# Reading a nanobody interface with a plant cytochrome P450

The target is a cytochrome P450, a member of a family of heme enzymes, from a flowering plant (Mesangiospermae). The sequence shown may be just one domain of it.

Target sequence: MFVAGVDTMSLTLEWAFSLLVNNPDKLHKARSEIDSHVQGHVLDDSDLTNLPYLHCIIHETLRLYPAAPLLLPHASSEDCTVGGYNIPRGTILFTNIWGIHRDPKVWEEPTTFIPERFEDVHGEREMGIKFSPFGVGRRSCPGAGMSMRMLPLALGTLIQCFEWERVGREQVEMDEHSTGVTMPKAMPLVAMCKPRSNMVNALSQI

The binder is a nanobody of 113 residues.

Starting design: DVQLQASGGGSVQAGGSLRLSCVASQNLSNFLFLGWYRQVPGSQRERVALILLFLILYAGSVEGRFTISRDNAKNSIYLQMNNLKPEDSAVYYCRALGIGDYWGQGTQVTVSS

The site takes in the target's helical residues from Arg149 to Leu158, the strand residues Phe162, Trp164, Cys193 and Pro195, and the chain's end from Leu203 to Ile206. Asp44, Asp45 and residues near the N-terminus also contribute. Numbering runs sequentially along each chain and follows no antibody scheme.

All the structures and binding effects here come from computer prediction, not from experiments. Each variant is built on and compared with the template, meaning the best design so far. Swapped residues always belong to the binder.

## Phe33Tyr + Leu97Lys

Phe33 in CDR1 and Leu97 in CDR3 both rest against the target's Ile206. Does this pair of swaps improve predicted binding?

Result: Yes, and the variant becomes the template. Tyr33 keeps the Ile206 contact, while Lys97 forms a salt bridge with the target's Asp44. The charge pairing is a plausible source of the gain, though neither swap is tested alone.

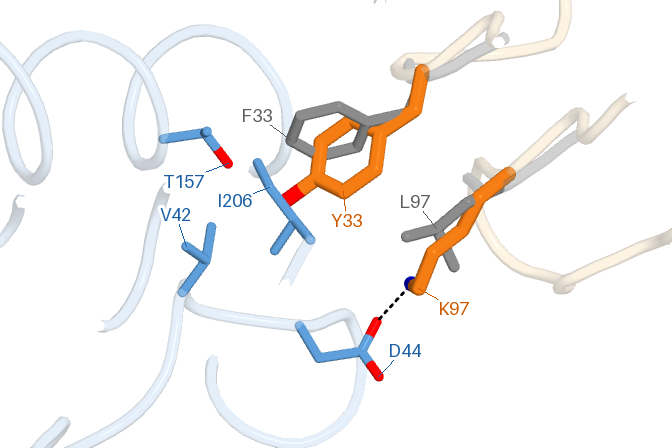
Phe33Tyr + Leu97Lys near the target's Val42, Asp44, Thr157 and Ile206, with old side chains in gray, new ones in orange and target residues in blue. Each close-up shows one of several predicted models, with close polar atoms joined by dashes; a bond that most other predictions lack is treated as absent in the text.

## Ser29Tyr + Phe31Tyr

In CDR1, Ser29 grazes the target's Met9, and Phe31 grazes its Met150. Is a tyrosine at each position an upgrade?

Result: No, more of a predicted sidegrade, so the template stays. Tyr29 brushes the target's Ala4, Asp7 and Met9, and Tyr31 still only skims Met150. Such glancing contacts probably bury too little surface to matter.

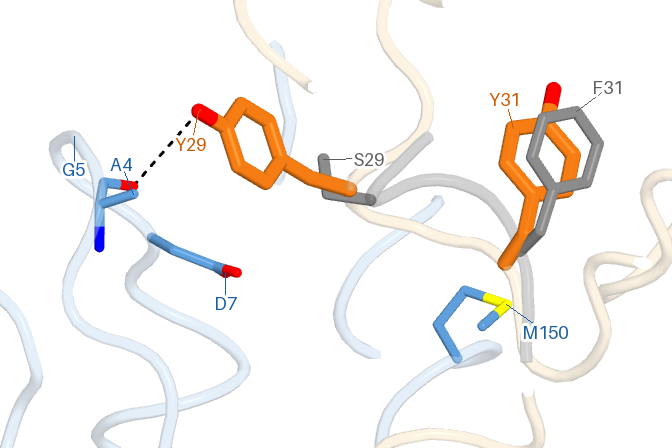
Ser29Tyr + Phe31Tyr beside the target's Ala4, Gly5, Asp7 and Met150.

## Phe31Gln + Gly98Tyr

Phe31 lightly touches the target's Met150, and Gly98 in CDR3 lightly touches its Asp44 and Leu153. Which way do these swaps shift predicted affinity?

Result: Sharply downward. Gln31 has no lasting contact, and Tyr98 presses against Met150 and Leu153. CDR2 gains some packing, but the Lys97 salt bridge disappears, as does the contact between the binder's Ile99 and the target's Arg149. A ring in place of glycine may displace CDR3, although losing Phe31 could also contribute.

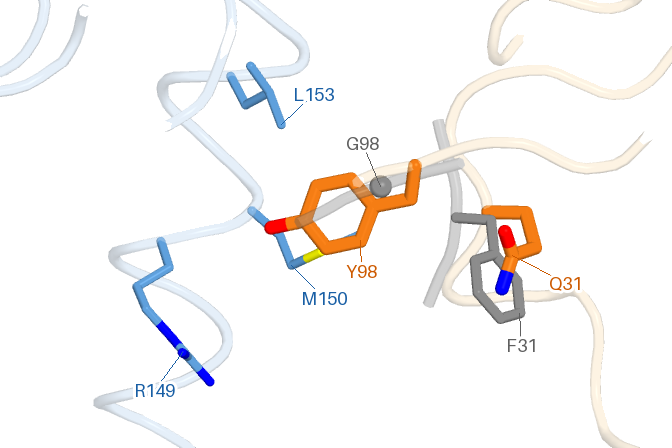
Phe31Gln + Gly98Tyr with the target's Arg149, Met150 and Leu153.

## Ser29Tyr + Leu50Trp

Ser29 sits at the edge of the target's Met9, while Leu50 in CDR2 lies against its Ile206. Would you expect these larger side chains to improve, impair or maintain binding?

Result: They likely impair it. Tyr29 meets the target's Asp7 and Trp50 keeps Ile206, but the binder's Tyr37 loses its packing with Ile206 and the Lys97 salt bridge breaks. Since Tyr29 was part of a neutral pair earlier, suspicion falls on the broad tryptophan, which may crowd its neighbors.

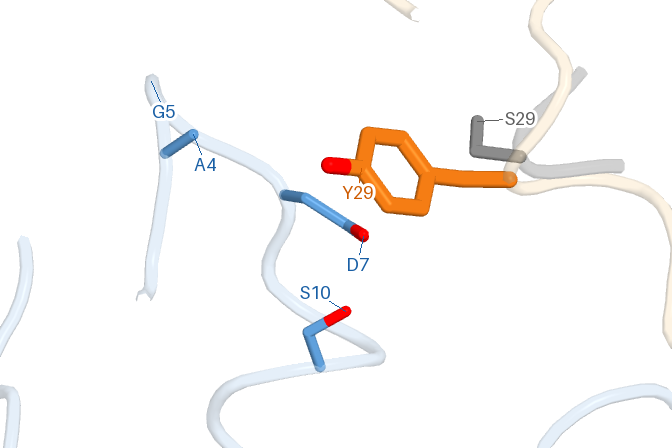
Ser29Tyr near the target's Ala4, Gly5, Asp7 and Ser10.

## Leu55Tyr

Leu55 in CDR2 nestles against the target's Phe162 and Cys193. Does tyrosine improve binding in the model?

Result: Yes, and this becomes the template. Tyr55 spans Phe162 and Pro195, and the binder's Phe54 takes over Cys193. The binder's Arg47 and Leu57 gain contacts with the target's Ser204 and Ile206 respectively, though Tyr37 no longer packs with Ile206. Aromatic rings sit well against proline, which may explain the benefit.

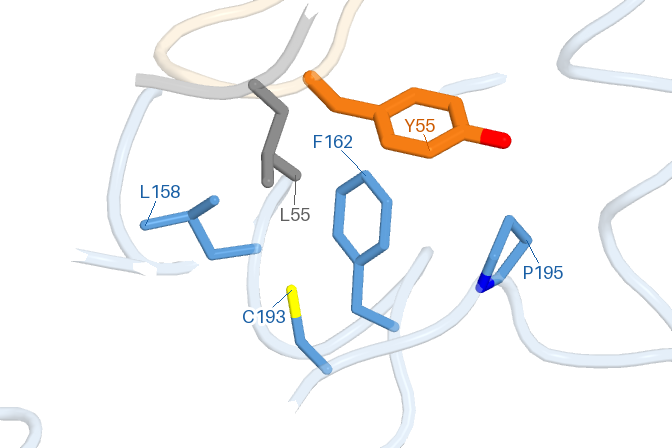
Leu55Tyr among the target's Leu158, Phe162, Cys193 and Pro195.

## Tyr33Asn

The ring of Tyr33 leans on the target's Ile206. Is asparagine an upgrade?

Result: No, a predicted downgrade. Asn33 holds no consistent contact, and the binder's Leu57 also lets go of Ile206. A short polar side chain seems a poor substitute for a ring beside this hydrophobic residue.

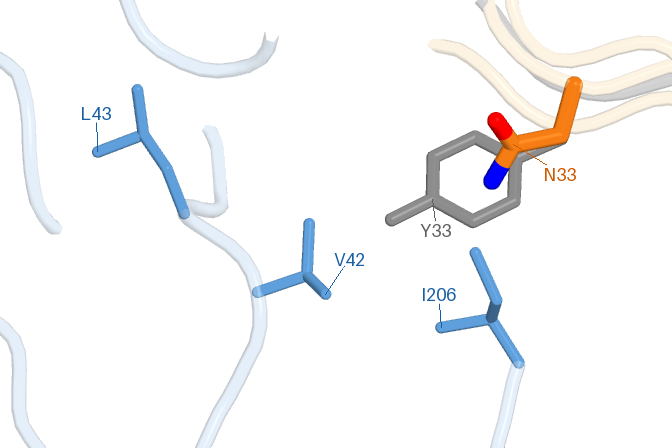
Tyr33Asn near the target's Val42, Leu43 and Ile206.

## Leu32Phe

Leu32 in CDR1 fits against the target's helix at Leu153, Ala154 and Thr157. Predict the direction in which phenylalanine moves affinity.

Result: Downward; affinity likely drops. Phe32 keeps Leu153 and Ala154 but misses Thr157. Elsewhere, the binder's Arg47 loses its packing with the target's Ser204, and Ile99 loses Asp45. Both side chains are hydrophobic, so shape is the probable problem: a flat ring follows this surface less well than a branched leucine.

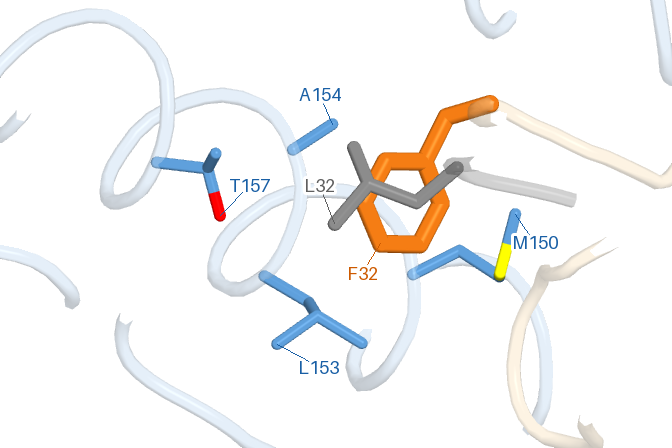
Leu32Phe against the target's Met150, Leu153, Ala154 and Thr157.

## Leu32Tyr

The template still has Leu32 against the target's Leu153, Ala154 and Thr157. Is tyrosine expected to improve, impair or maintain binding?

Result: It likely impairs binding severely. Tyr32 trades Thr157 for Met150, and the whole binder shifts. CDR2 picks up some contacts, but the binder's Leu50 leaves the target's Ile206, and Arg47 loses its hydrogen bond to that residue's backbone. The hydroxyl presumably lengthens a ring that already fits badly.

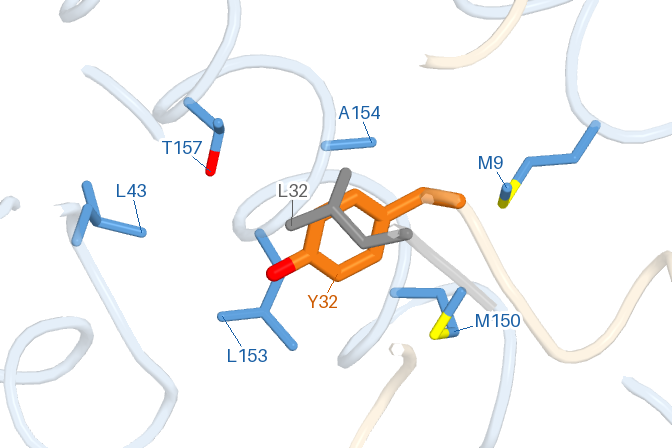
Leu32Tyr with the target's Met150, Leu153, Ala154 and Thr157.

## Leu34Val + Ile99Leu

Leu34 in CDR1 makes no regular contact with the target, whereas Ile99 in CDR3 lies against its Asp45, Arg149 and Met150. Do these swaps improve predicted binding?

Result: No, they are roughly neutral, and neither is kept. Val34 stays out of the interface and Leu99 keeps the same partners, though the binder's Leu32 slips off the target's Ala154. Position 99 apparently accepts either branching pattern.

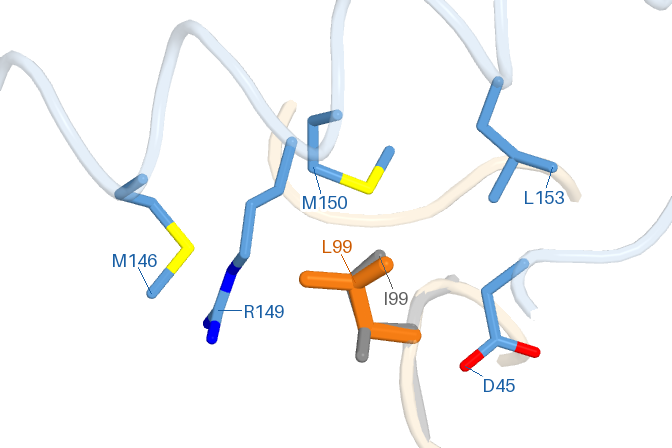
Ile99Leu beside the target's Asp45, Met146, Arg149, Met150 and Leu153.

## Tyr33Trp

Tyr33 has the target's Ile206 as its partner. Is the larger ring of tryptophan an upgrade?

Result: No, the prediction is a sidegrade, and Tyr33 stays. Trp33 reaches the target's Val42, Thr157 and Leu203 as well as Ile206. However, the binder's Leu53 loses Ala154 and its Leu57 loses Ile206. Gains and losses may cancel, so a wider reach need not mean a better design.

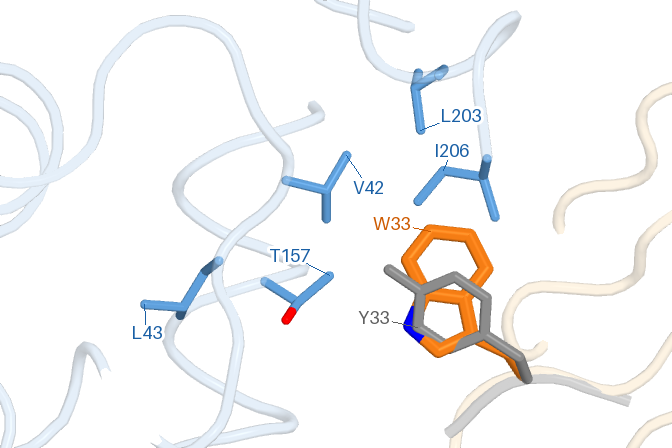
Tyr33Trp among the target's Val42, Leu43, Thr157, Leu203 and Ile206.

## Phe54Tyr

Phe54 in CDR2 is tucked against the target's Leu158, Trp164 and Cys193. Where does an added hydroxyl send predicted affinity?

Result: In neither direction, so the template is unchanged. Tyr54 keeps Leu158 and exchanges Trp164 and Cys193 for the target's Phe17, while the binder's Leu57 loses Ile206. This hydrophobic patch seems to accommodate either ring without rewarding the hydroxyl.

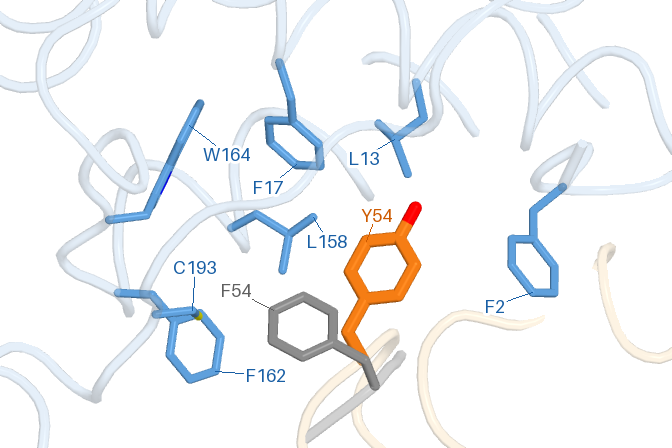
Phe54Tyr with the target's Phe17, Leu158, Phe162, Trp164 and Cys193.

## Leu50Tyr + Lys97Arg

Leu50 touches the target's Ile206, and Lys97 makes the salt bridge to its Asp44. Estimate whether this pair improves, impairs or maintains binding.

Result: It likely improves binding, and the variant becomes the template. Tyr50 keeps Ile206 and hydrogen-bonds to the backbone of the target's Leu203. Arg97 only skims Asp44 and Ile206, with no salt bridge. The binder's Tyr37 now packs with Ile206 and bonds to its backbone, and Tyr55 reaches Leu203, while Arg47 gives up its bonds to both residues. The tyrosine hydroxyl may supply an anchor that leucine and tryptophan did not, but the two swaps cannot be credited separately.

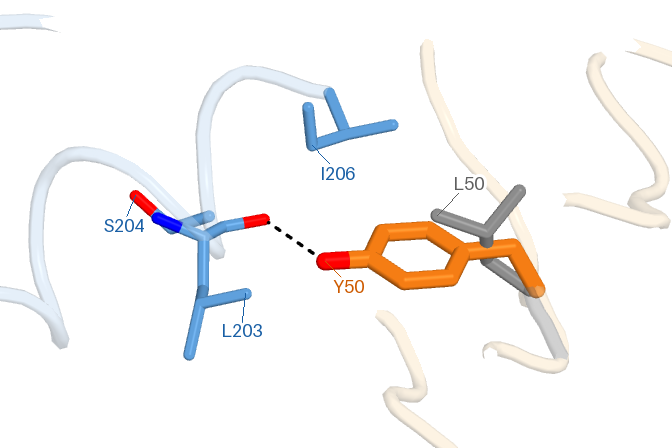
Leu50Tyr next to the target's Leu203, Ser204 and Ile206.

## Phe31Asp + Gly98Glu

Phe31 brushes the target's Met150, and Gly98 brushes its Leu153. Do acidic side chains here improve modelled binding?

Result: No, they make it far worse. Asp31 drops out of contact and Glu98 lies against Met150. The binder's Leu52 loses the target's Phe162, and Ile99 loses Asp45. Negative charge probably suits neither the hydrophobic helix face nor the nearby Asp44 and Asp45, though either swap could be responsible.

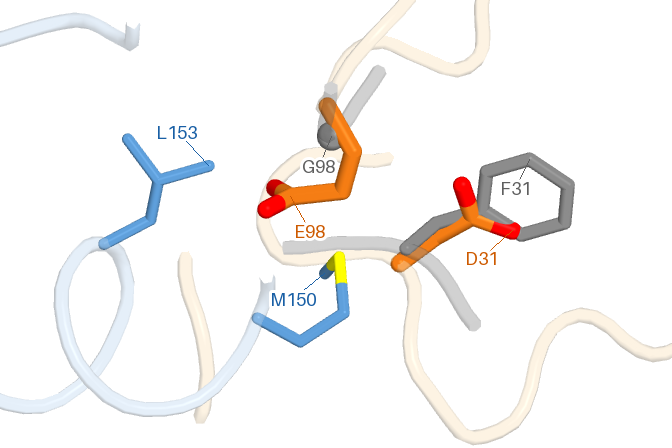
Phe31Asp + Gly98Glu near the target's Met150 and Leu153.

## Tyr33Gly

Tyr33 still covers the target's Ile206. Is removing its side chain an upgrade?

Result: No, a computed downgrade. Gly33 makes no stable contact, and its neighbors rearrange. The binder's Leu32 trades the target's Thr157 for Met150, and Tyr50 and Tyr55 lose their hold on Leu203, which Arg47 and Leu57 take up. The ring may therefore brace the surrounding interface as well as touch Ile206.

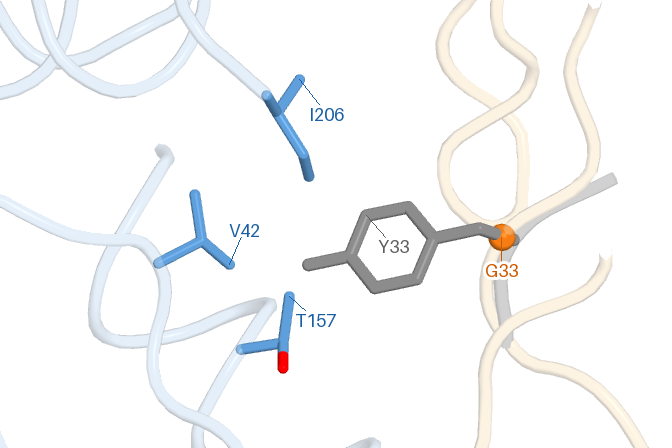
Tyr33Gly with the target's Val42, Thr157 and Ile206.

## Tyr33Asp

This swap puts a charge where Tyr33 meets the target's Ile206. Which way is affinity expected to move?

Result: Steeply downward in the prediction. Asp33 finds no lasting partner, although the binder's Arg47 and Tyr50 gain contacts with the target's Leu203. The contacts alone do not explain the size of the drop. Holding a carboxylate in hydrophobic surroundings probably adds a cost to that of losing the ring.

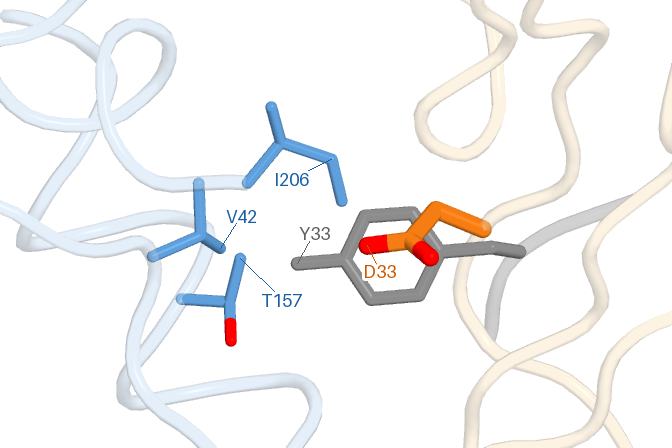
Tyr33Asp near the target's Val42, Thr157 and Ile206.

## Tyr33Trp + Ile99Glu

Tyr33 rests on the target's Ile206, and Ile99 on its Asp45, Arg149 and Met150. Should these swaps improve, impair or maintain binding?

Result: They likely impair it. Trp33 touches the target's Val42, Leu203 and Ile206, but Glu99 only grazes the partners of isoleucine, and the binder's Phe54 loses Phe162. Trp33 alone was neutral on an earlier template, so Glu99 is the likelier cause. Despite the nearby Arg149, this spot seems to prefer hydrophobic packing to a negative charge.

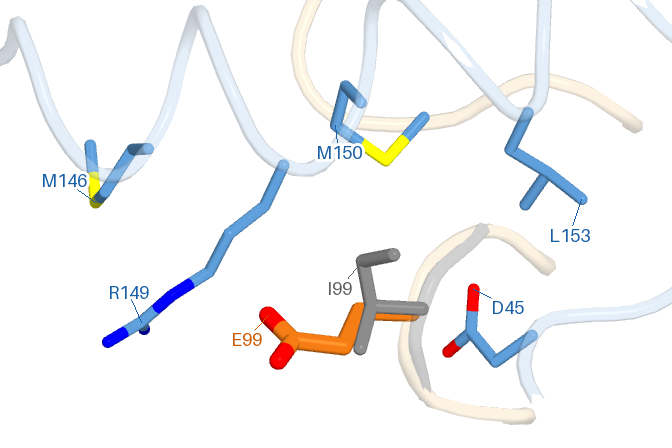
Ile99Glu beside the target's Asp45, Met146, Arg149, Met150 and Leu153.

## Arg97Glu + Gly98Ser

Arg97 lightly touches the target's Asp44 and Ile206, and Gly98 lightly touches its Leu153. Does this pair improve predicted binding?

Result: No, it makes it worse. Glu97 falls out of contact, while Ser98 settles against the target's Met150. Repulsion from Asp44 is a reasonable explanation, but the loop may also need the flexibility of glycine.

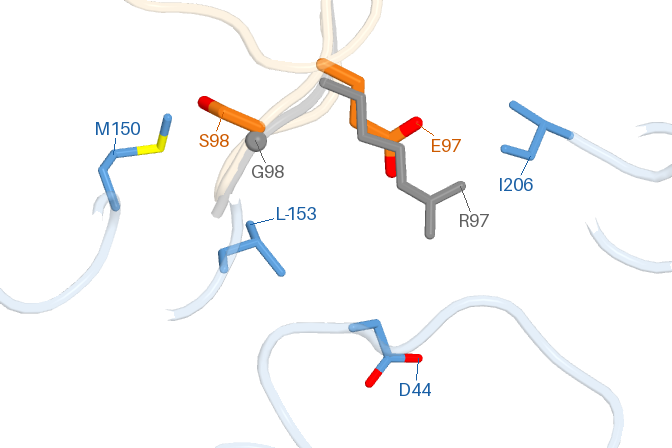
Arg97Glu + Gly98Ser with the target's Asp44, Met150, Leu153 and Ile206.

## Leu53Thr

Leu53 in CDR2 sits against the target's Leu158. Is the smaller, more polar threonine an upgrade?

Result: No, a predicted sidegrade, and Leu53 stays. Thr53 keeps the Leu158 contact, perhaps through its methyl group, which suggests that the full bulk of leucine is unnecessary here.

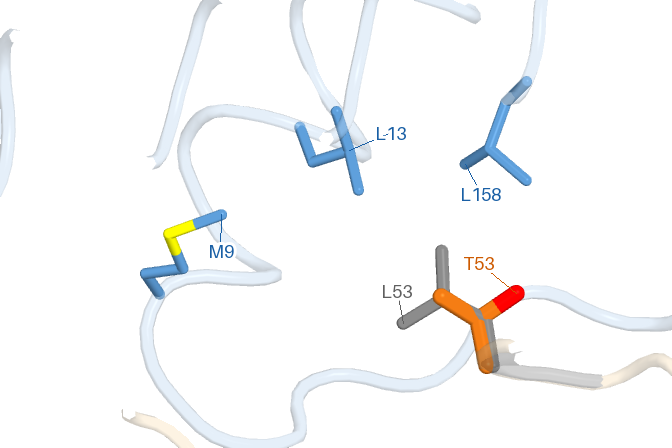
Leu53Thr near the target's Met9, Leu13 and Leu158.

## The final design and what this target wants

The best design overall is the template reached with Leu50Tyr + Lys97Arg. Relative to the start, it carries Phe33Tyr + Leu50Tyr + Leu55Tyr + Leu97Arg. It is predicted to bind far better than the starting design, and its interface is modelled with confidence.

Final design: DVQLQASGGGSVQAGGSLRLSCVASQNLSNFLYLGWYRQVPGSQRERVAYILLFYILYAGSVEGRFTISRDNAKNSIYLQMNNLKPEDSAVYYCRARGIGDYWGQGTQVTVSS

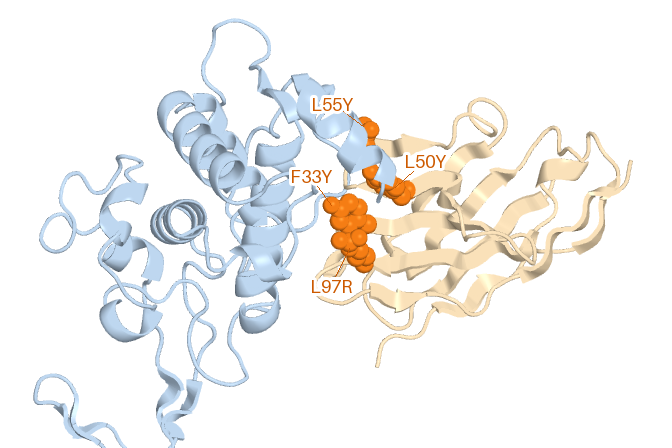
The final complex, with the target in pale blue, the binder in pale orange and the side chains that differ from the start as orange spheres.

The predictions favor a largely hydrophobic interface, with hydrogen bonds to the backbone at the target's C-terminus. There they favor an aromatic ring at binder position 33 against Ile206, and tyrosine at 50 bonding to Leu203, supported by the framework residues Tyr37 and Arg47. On the target's strands, they favor tyrosine at 55 across Phe162 and Pro195, with phenylalanine or tyrosine at 54 reaching Leu158.

On the helix, the preference is for branched aliphatic side chains: leucine at binder position 32 against Leu153, Ala154 and Thr157, and isoleucine or leucine at 99 against Arg149 and Met150. A positive residue at 97, near the target's Asp44, appears in the favored designs, though the final one has no salt bridge there. Binder positions 29, 34 and 53 appear tolerant of the swaps tried.

The predictions disfavor phenylalanine or tyrosine at 32, small or acidic residues at 33, and probably tryptophan at 50. Every variant that replaces Gly98, removes the ring at 31 or puts an acid into CDR3 also fares worse. Those swaps all come in pairs, so the warning against any one of them is less certain.